Target: a bacterial nucleotidyltransferase domain-containing protein, with the sequence MVEPNPKYLDEVRSILFNSLPKHSVRIYLFGSWARGKAQRISDIDVGIWPLQALPPAQLSRLREQFEESHIPYPVEIVDLSTVSPEFRERVLKEGILWNDFENASPSPKKL

Starting nanobody, numbered sequentially along the chain: EVQLVESGGGLVQAGGSLRLSCAASGFTVSGKIAYWYRQAPGKEREWVAAILSRGSGYYADSVKGRFTISRDNSKNTVYLQMNSLKPEDTAVYYCNVNTYDEDTGPRHYWGQGTQVTVSS

Predicted starting complex, target first:
Amino acid sequence: MVEPNPKYLDEVRSILFNSLPKHSVRIYLFGSWARGKAQRISDIDVGIWPLQALPPAQLSRLREQFEESHIPYPVEIVDLSTVSPEFRERVLKEGILWNDFENASPSPKKL
Amino acid sequence: EVQLVESGGGLVQAGGSLRLSCAASGFTVSGKIAYWYRQAPGKEREWVAAILSRGSGYYADSVKGRFTISRDNSKNTVYLQMNSLKPEDTAVYYCNVNTYDEDTGPRHYWGQGTQVTVSS
């Protein structure tokens, strides 16, 4: 059993940034990990909003990478372009934007 | 044939509870994102809850803490447990499941709805 630790978010973020066309997507952390309330059984919920079309099977390969990784939590990859508009708006409003390299500010104040 | 059938609606007094069911056929709800919506007479349809593919639940502020979305994969059914019901919860409740078809891409399937009436 593994206790929640922010270092796992760093590992998730690293895989995402190495695997996605980082200037063509927005990446959001949401759910209990974003709120600092993760438990031992909490999934790490990640929203991906493609700003332009992703290469075929991009998200499927990404999910396989997480399944094969050493990260001890399930990582859920949600394609925000395919979810209901109301749920997407909630993720965009309440999630933490991880693509700070597209923004001069490293702070979440501009979310 | 893909079909979603809601059930469990009815008349209930304020403060009461109901459990809605959304039974799916023609596809599995396991691994899918599912939603509950509601529509009161004369109002626009309103999102109520979502359940993610691994079971995390998300809720509109108006129902958070009172409603719980869940899924039973062995029965191929999505549920909405509604507690502490209020007259403003009166609406037709619809379930929606997001699926993916290799030929046509993502799809949202809708049920026909089940009426919930909360009396004061």

Nothing was measured in the lab: the structures are computed, and every effect was judged from a prediction.

## Trial 1

Ser53Asp/Arg54Ser/Tyr58Glu/Tyr59Leu, all in the binder's CDR2, was predicted to be very harmful, and the starting design remained the running best. Ser53 and Arg54 had hydrogen bonded to target Glu76, while Tyr58 lay against target Phe30, Gly31 and Phe87 and bonded to Asp45. The variant could not be placed reliably. Losing that ring and bringing carboxylates toward an acidic surface were plausible causes.

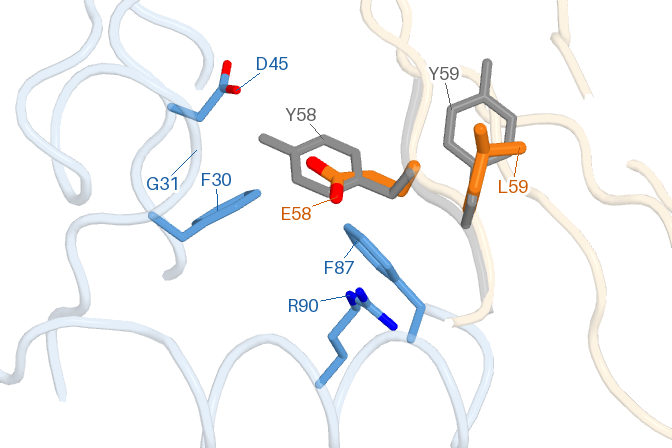
Tyr58Glu/Tyr59Leu on the earlier pose near target Phe30, Asp45, Phe87 and Arg90, with old side chains gray, new ones orange and target residues blue. These views use one predicted model apiece and draw its polar contacts as dashes; the text counts only contacts that most of the models share.

## Trial 2

Ser53Arg/Arg54His/Asn98Asp/Pro106Glu increased predicted affinity and became the running best. Where serine had only hydrogen bonded, Arg53 formed a salt bridge with target Glu76, despite lying against the like-charged target Arg63. His54 also bonded to Glu76 and rested on target Asp43 and Pro74. In CDR3, both replacements loosened contact with target Thr82, and framework Tyr37 lost its bonds to target Ser84 and Glu86. The salt bridge seemed the likeliest source of the gain, though it was not isolated.

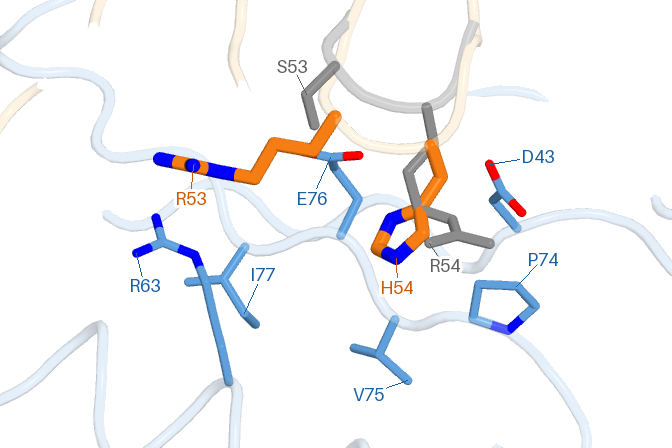
Ser53Arg/Arg54His beside target Asp43, Arg63, Pro74 and Glu76.

## Trial 3

Computed binding went down with Arg53Ser/His54Arg/Ser56Arg/Asp98Gln. Ser53 traded the salt bridge to target Glu76 for hydrogen bonds, Arg54 paired with target Asp43, and Gln98 reached target Thr82. Binder position 56, which had only grazed target Asp43 and Asp45, now held a positive charge near target Arg35. That repulsion and the lost bridge may have outweighed the new bonds.

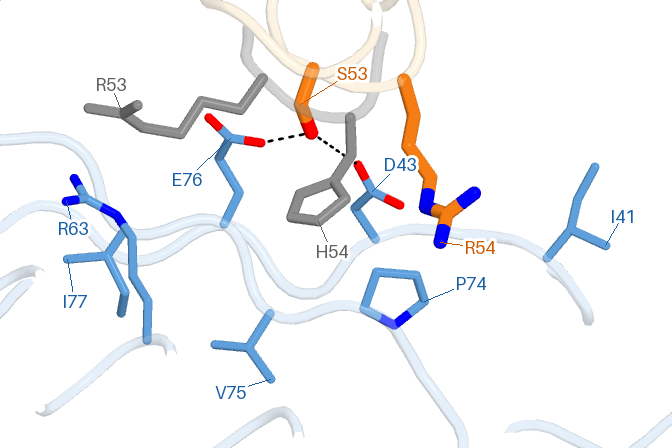
Arg53Ser/His54Arg among target Asp43, Arg63, Pro74 and Glu76.

## Trial 4

Arg53Ser/His54Arg/Tyr58Phe/Asp98Gln scored level with the running best and was not kept. The bridge from binder position 53 to target Glu76 disappeared again, but Arg54 paired with target Glu67 and Gln98 bonded to both the backbone and side chain of target Thr82. Phe58 gave up the hydrogen bond to target Asp45 while still covering Phe30 and Phe87, suggesting that the ring mattered more than its hydroxyl.

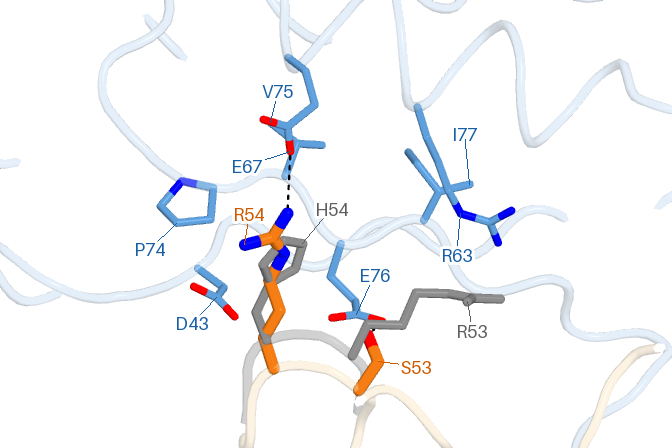
Arg53Ser/His54Arg with target Arg63, Glu67, Pro74 and Glu76.

## Trial 5

His54Thr/Gly55Glu/Arg107Asp was predicted to impair binding, and it gave no dependable binding geometry. His54 had bonded to target Glu76, whereas Gly55 and Arg107 had merely brushed target Asp43 and Thr82, respectively. A glutamate close to Asp43 could have been repelled, and replacing glycine may have strained the CDR2 turn.

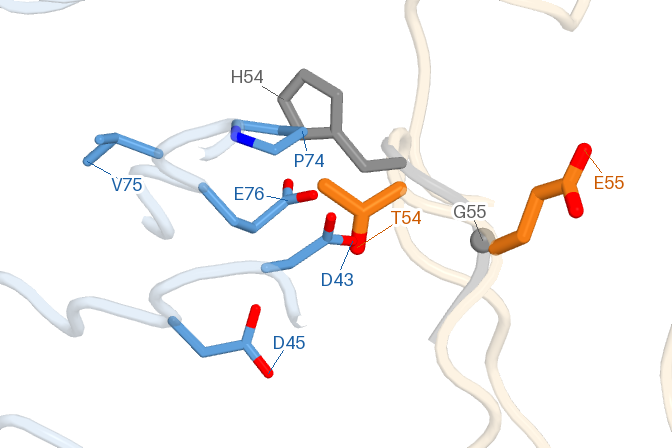
His54Thr/Gly55Glu laid onto the earlier pose near target Asp43, Asp45, Pro74 and Glu76.

## Trial 6

Leu52His/Asp98Ser/Glu102Val/His108Ser left predicted affinity about unchanged, and the running best stayed. The nanobody moved, however. Leu52 had nestled among target Phe30, Glu76, Val78 and Phe87; His52 instead met target Ser19, Pro21 and Gln58, and Val102 lay on target Asp10 and Glu11. The similar result thus described a different interface and was no evidence that histidine suited the original, largely hydrophobic patch.

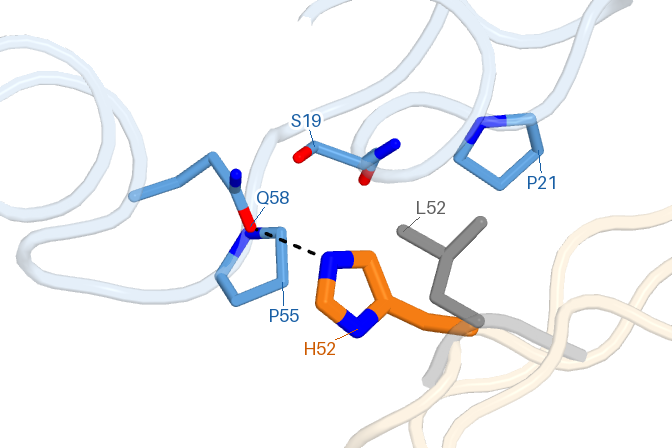
Leu52His near target Ser19, Pro21 and Gln58, with the old binder laid onto the new pose.

## Trial 7

Tyr35Thr/Leu52Ile/Gly55Tyr/Glu102Val scored far below the running best, with no trustworthy placement. In CDR1, Tyr35 had rested on target Val83, and Leu52 had filled the patch around target Val78 and Phe87. A shorter residue at 35, altered branching at 52 or a bulky ring in place of Gly55 could each have spoiled the fit.

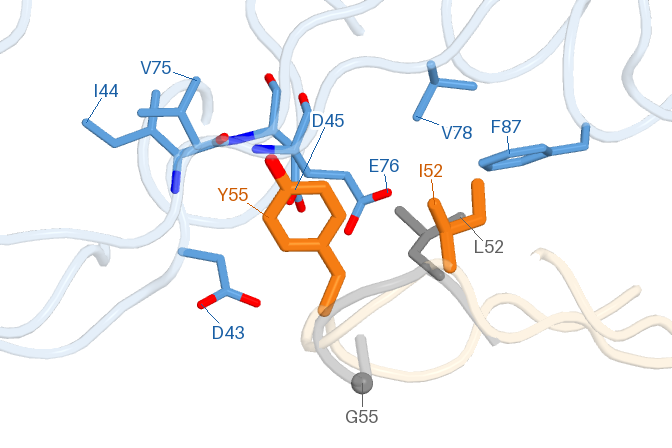
Leu52Ile/Gly55Tyr on the earlier pose beside target Asp43, Glu76, Val78 and Phe87.

## Trial 8

With Asp98Asn/Glu102Leu/Arg107Thr, all in CDR3, computed binding fell sharply and the binding mode became uncertain. Asp98 and Arg107 had scarcely reached target Thr82, and Glu102 had leaned on target Ala57. These light contacts did not explain so large a loss, particularly since the starting design had carried Asn98.

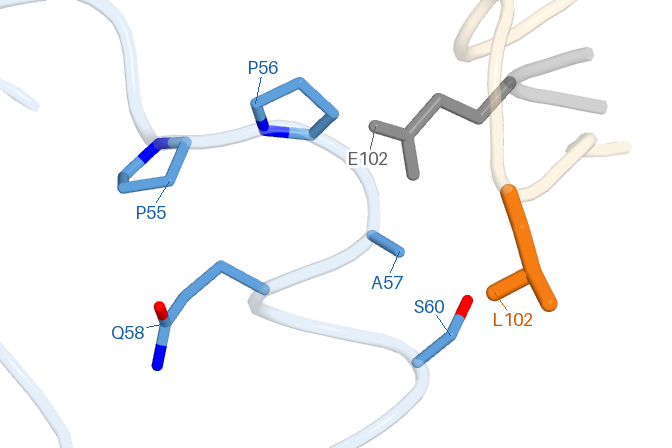
Glu102Leu on the earlier pose near target Pro56, Ala57 and Gln58.

## Trial 9

Ile33Thr/Tyr35Arg/Tyr58Lys/Glu102Tyr was predicted to be strongly harmful. No convincing complex emerged. The two lost tyrosines had covered nonpolar target residues, Tyr35 on Val83 and Tyr58 on Phe30 and Phe87. Flexible, charged side chains were probably poor substitutes, because burying a charge against such surfaces is costly.

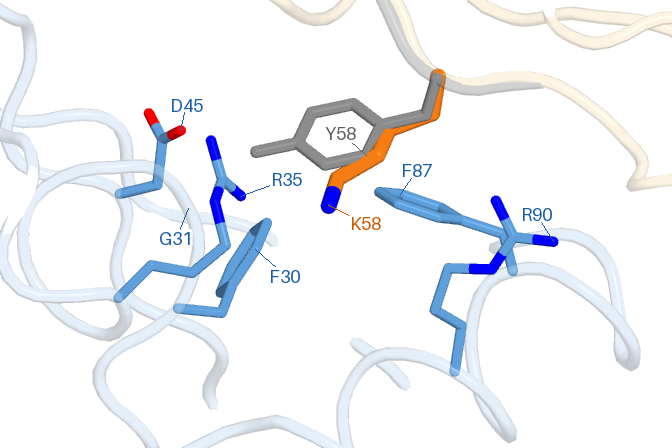
Tyr58Lys laid onto the earlier pose among target Phe30, Arg35, Asp45 and Phe87.

## Trial 10

Predicted affinity decreased steeply for Leu52Phe/Tyr58Leu/Tyr59Glu, which could not be positioned with any certainty. Leu52 and Tyr58 had shared target Phe30 and Phe87, and the backbone of Tyr59 had bonded to target Arg90. Both 52 and 58 stayed hydrophobic, so the patch may have required particular shapes, although Glu59 could also have contributed.

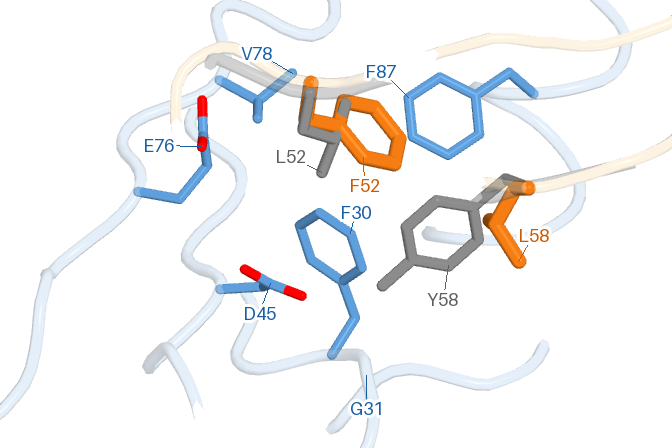
Leu52Phe/Tyr58Leu on the earlier pose against target Phe30, Asp45, Val78 and Phe87.

## Trial 11

Arg53Ser/His54Arg/Ser56Arg/Asp98Glu scored below the running best. Ser53 lost the salt bridge to target Glu76, but Arg54 paired with target Glu67, Arg56 paired with target Asp45, and Glu98 bonded to target Thr82 and Val83. Arg56 again sat near target Arg35. Of the three variants sharing Arg53Ser/His54Arg, the two with Arg56 lost ground, which suggested that it was a liability even when it found an acidic partner.

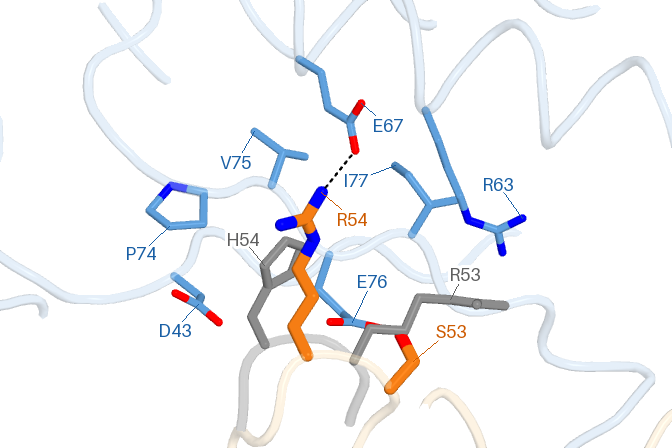
Arg53Ser/His54Arg near target Asp43, Arg63, Glu67 and Glu76.

## Trial 12

Leu52Ile/Ser56Ile/Tyr59Trp was predicted to be harmless but brought no gain and was dropped. As in trial 6, the nanobody relocated. Ile52 left the patch at target Phe30 and Phe87 for target Pro21, Ile56 lay on target Pro55, and the backbone at binder position 59 bonded to target Gln52 instead of Arg90. This said little about how these residues would fit the original site.

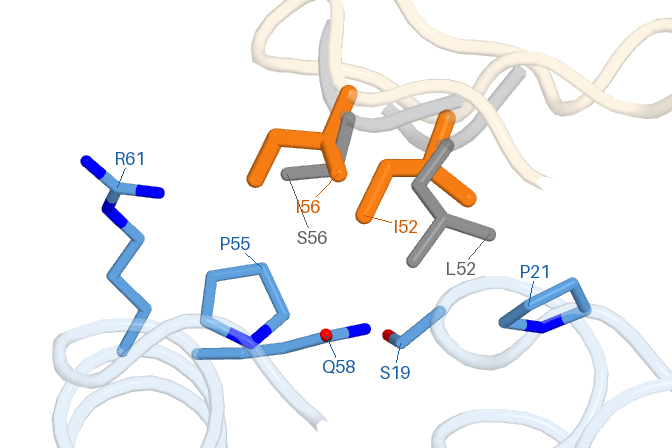
Leu52Ile/Ser56Ile near target Pro21, Pro55 and Gln58, with the old binder laid onto the new pose.

## Trial 13

Computed binding went far down with Tyr58Trp/Asp98Asn/His108Trp, and the variant had no well-defined position. Tyr58 had fitted against target Phe30 and Phe87 while bonding to Asp45; Asp98 and His108 had only skimmed target Thr82. Tryptophan kept position 58 aromatic, but either of the new double rings may have been too large.

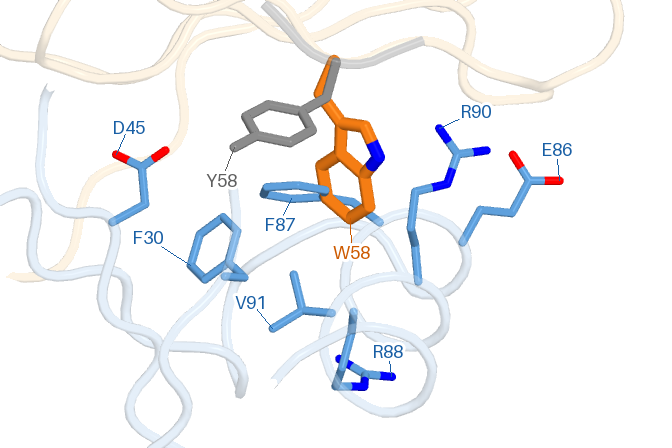
Tyr58Trp on the earlier pose beside target Phe30, Asp45, Phe87 and Arg90.

## Trial 14

Tyr35Asn/Tyr59Arg/Asp98Gln was predicted to improve binding and took over as the running best. Gln98, longer than aspartate and able to donate hydrogen bonds, engaged both the backbone and side chain of target Thr82. Arg59 preserved the backbone bond to target Arg90, while Asn35 lost tyrosine's contact with target Val83. Gln98 offered the clearest explanation, although it had appeared in trials 3 and 4 without a net gain.

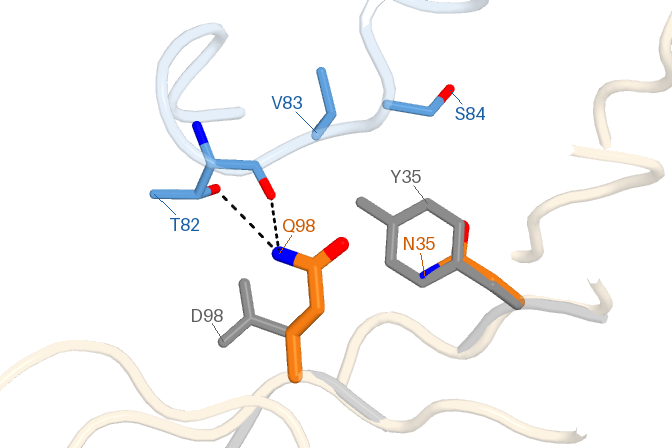
Tyr35Asn/Asp98Gln next to target Thr82, Val83 and Ser84.

## Trial 15

Ile33Lys/Ser56His/Gln98Asp was predicted to impair binding severely, leaving no reliable pose. It removed the glutamine that bonded to target Thr82 and the serine that now bonded to target Asp43. Asp98 had been compatible with this site earlier, so a new charge at 33, near the nonpolar target Val78, or extra bulk at 56 probably played a part.

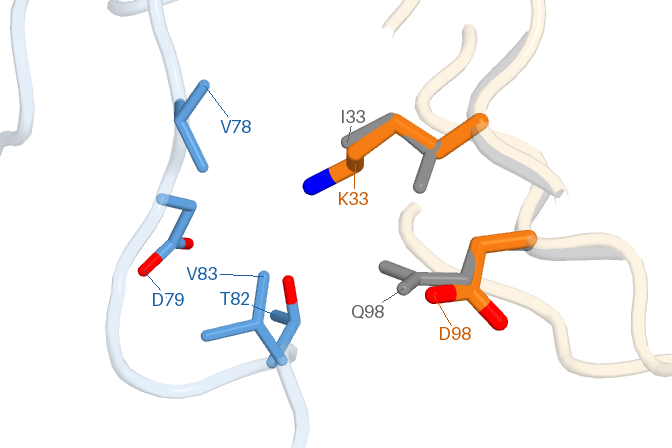
Ile33Lys/Gln98Asp on the earlier pose near target Val78, Asp79, Thr82 and Val83.

## Trial 16

Leu52Thr/Ser56Asp/Glu106Trp/His108Met scored far below the running best, and the nanobody shifted to another surface. Thr52 met target Pro21, Asp56 paired with target Arg61, and Trp106 lay on target Phe17. These contacts apparently could not make up for losing Leu52's hydrophobic packing, Ser56's bond to target Asp43 and His108's bond to target Thr82.

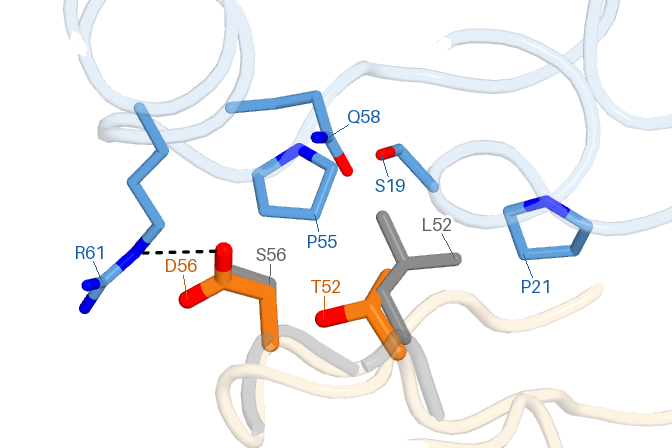
Leu52Thr/Ser56Asp near target Pro21, Pro55 and Arg61, with the old binder laid onto the new pose.

## Trial 17

Asn35Tyr/His54Arg/Glu106Pro raised predicted affinity and became the running best. All three replacements restored starting residues. Unlike asparagine, Tyr35 reached the target, bonding to the backbone of Ser84 and stacking against Phe87. Arg54 added a salt bridge to target Asp43, and Pro106 rested on target Thr82 as glutamate had. Framework Tyr37 also bonded to target Ser84 and Glu86 again. Arg53 lost its backbone bond to target Glu76 but kept the salt bridge, so two adjacent arginines now each had an acidic partner, a plausible contribution to the gain.

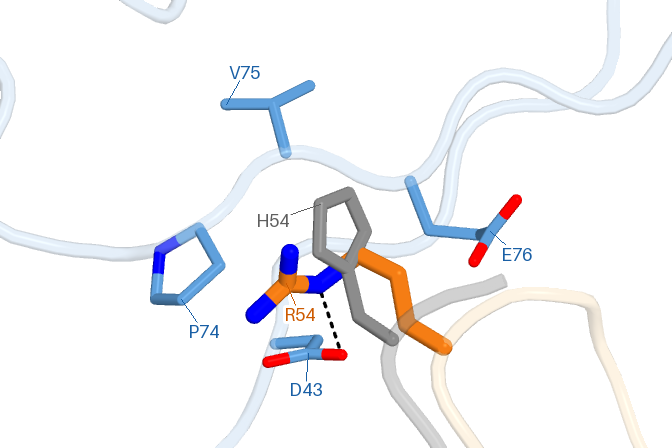
His54Arg beside target Asp43, Pro74 and Glu76.

## Trial 18

Predicted affinity dropped greatly with Arg53Ser/Gln98Phe/Glu102Pro, and no credible arrangement was found. Serine could not reproduce Arg53's salt bridge to target Glu76, nor phenylalanine Gln98's hydrogen bonds to target Thr82. Glu102 had no lasting contact, but proline might have reshaped CDR3. Since Ser53 had been tolerated in trial 4, the CDR3 replacements were the stronger suspects.

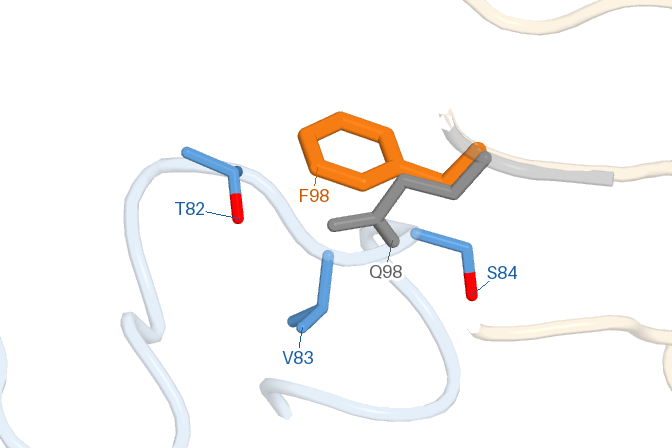
Gln98Phe on the earlier pose near target Thr82, Val83 and Ser84.

## Trial 19

Tyr35Phe/Leu52Arg/Tyr58Arg was predicted to be highly harmful and yielded no settled pose. All three original side chains had touched target Phe87. Phe35 lacked the hydroxyl for bonding to target Ser84, but the larger problem was probably the two arginines, which brought charge to the hydrophobic center of the interface.

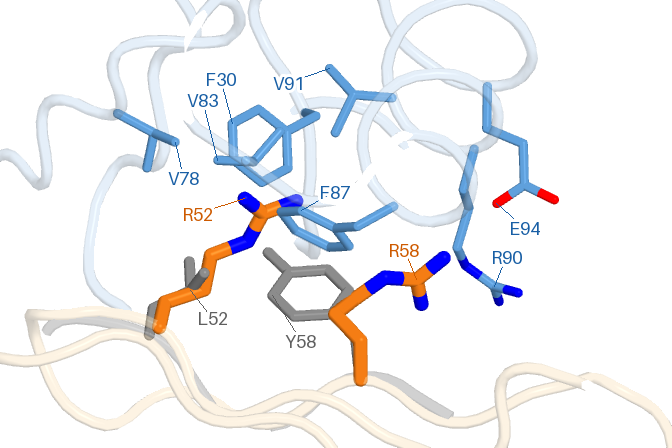
Leu52Arg/Tyr58Arg on the earlier pose among target Phe30, Val78, Phe87 and Arg90.

## What the predictions favored

The best design overall came from trial 17 and differed from the start only by Ser53Arg/Tyr59Arg/Asn98Gln. It scored far above the starting design, with a moderately confident predicted interface.

Final sequence: EVQLVESGGGLVQAGGSLRLSCAASGFTVSGKIAYWYRQAPGKEREWVAAILRRGSGYRADSVKGRFTISRDNSKNTVYLQMNSLKPEDTAVYYCNVQTYDEDTGPRHYWGQGTQVTVSS

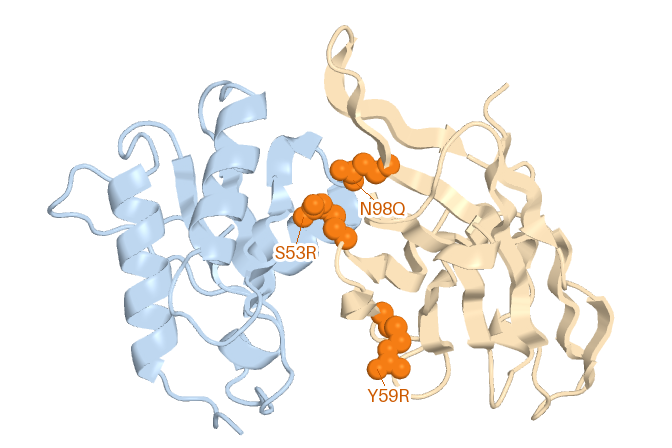
The final complex, with the target pale blue, the binder pale orange and side chains that differ from the start as orange spheres.

Because replacements always came in groups, preferences at single positions were inferences. The predictions favored a close hydrophobic fit over target Phe30, Val78 and Phe87, supplied by binder Leu52 and Tyr58 and flanked by Tyr35, Trp47 and Ala50. Every variant that replaced Leu52 either moved or lost a reliable pose. At 58, phenylalanine was the only substitute in a variant that held its ground.

Around this center, they favored arginines at binder positions 53 and 54 for target Glu76 and Asp43, and a glutamine at 98 to hydrogen bond with target Thr82, alongside Pro106 and His108. Binder Tyr35 and Tyr37 provided hydroxyls for target Ser84, with Tyr37 also reaching Glu86. Target Arg90 was held by binder Asp61 and the backbone at 59, where the contacts did not explain any preference for arginine.

The predictions argued against charge or a changed shape at binder positions 52 and 58, against acidic residues at 53 or 55 facing the target's carboxylates, and against arginine at 56 near target Arg35. Small residues, Gly55 and Ser56, were the safer choice in that part of CDR2.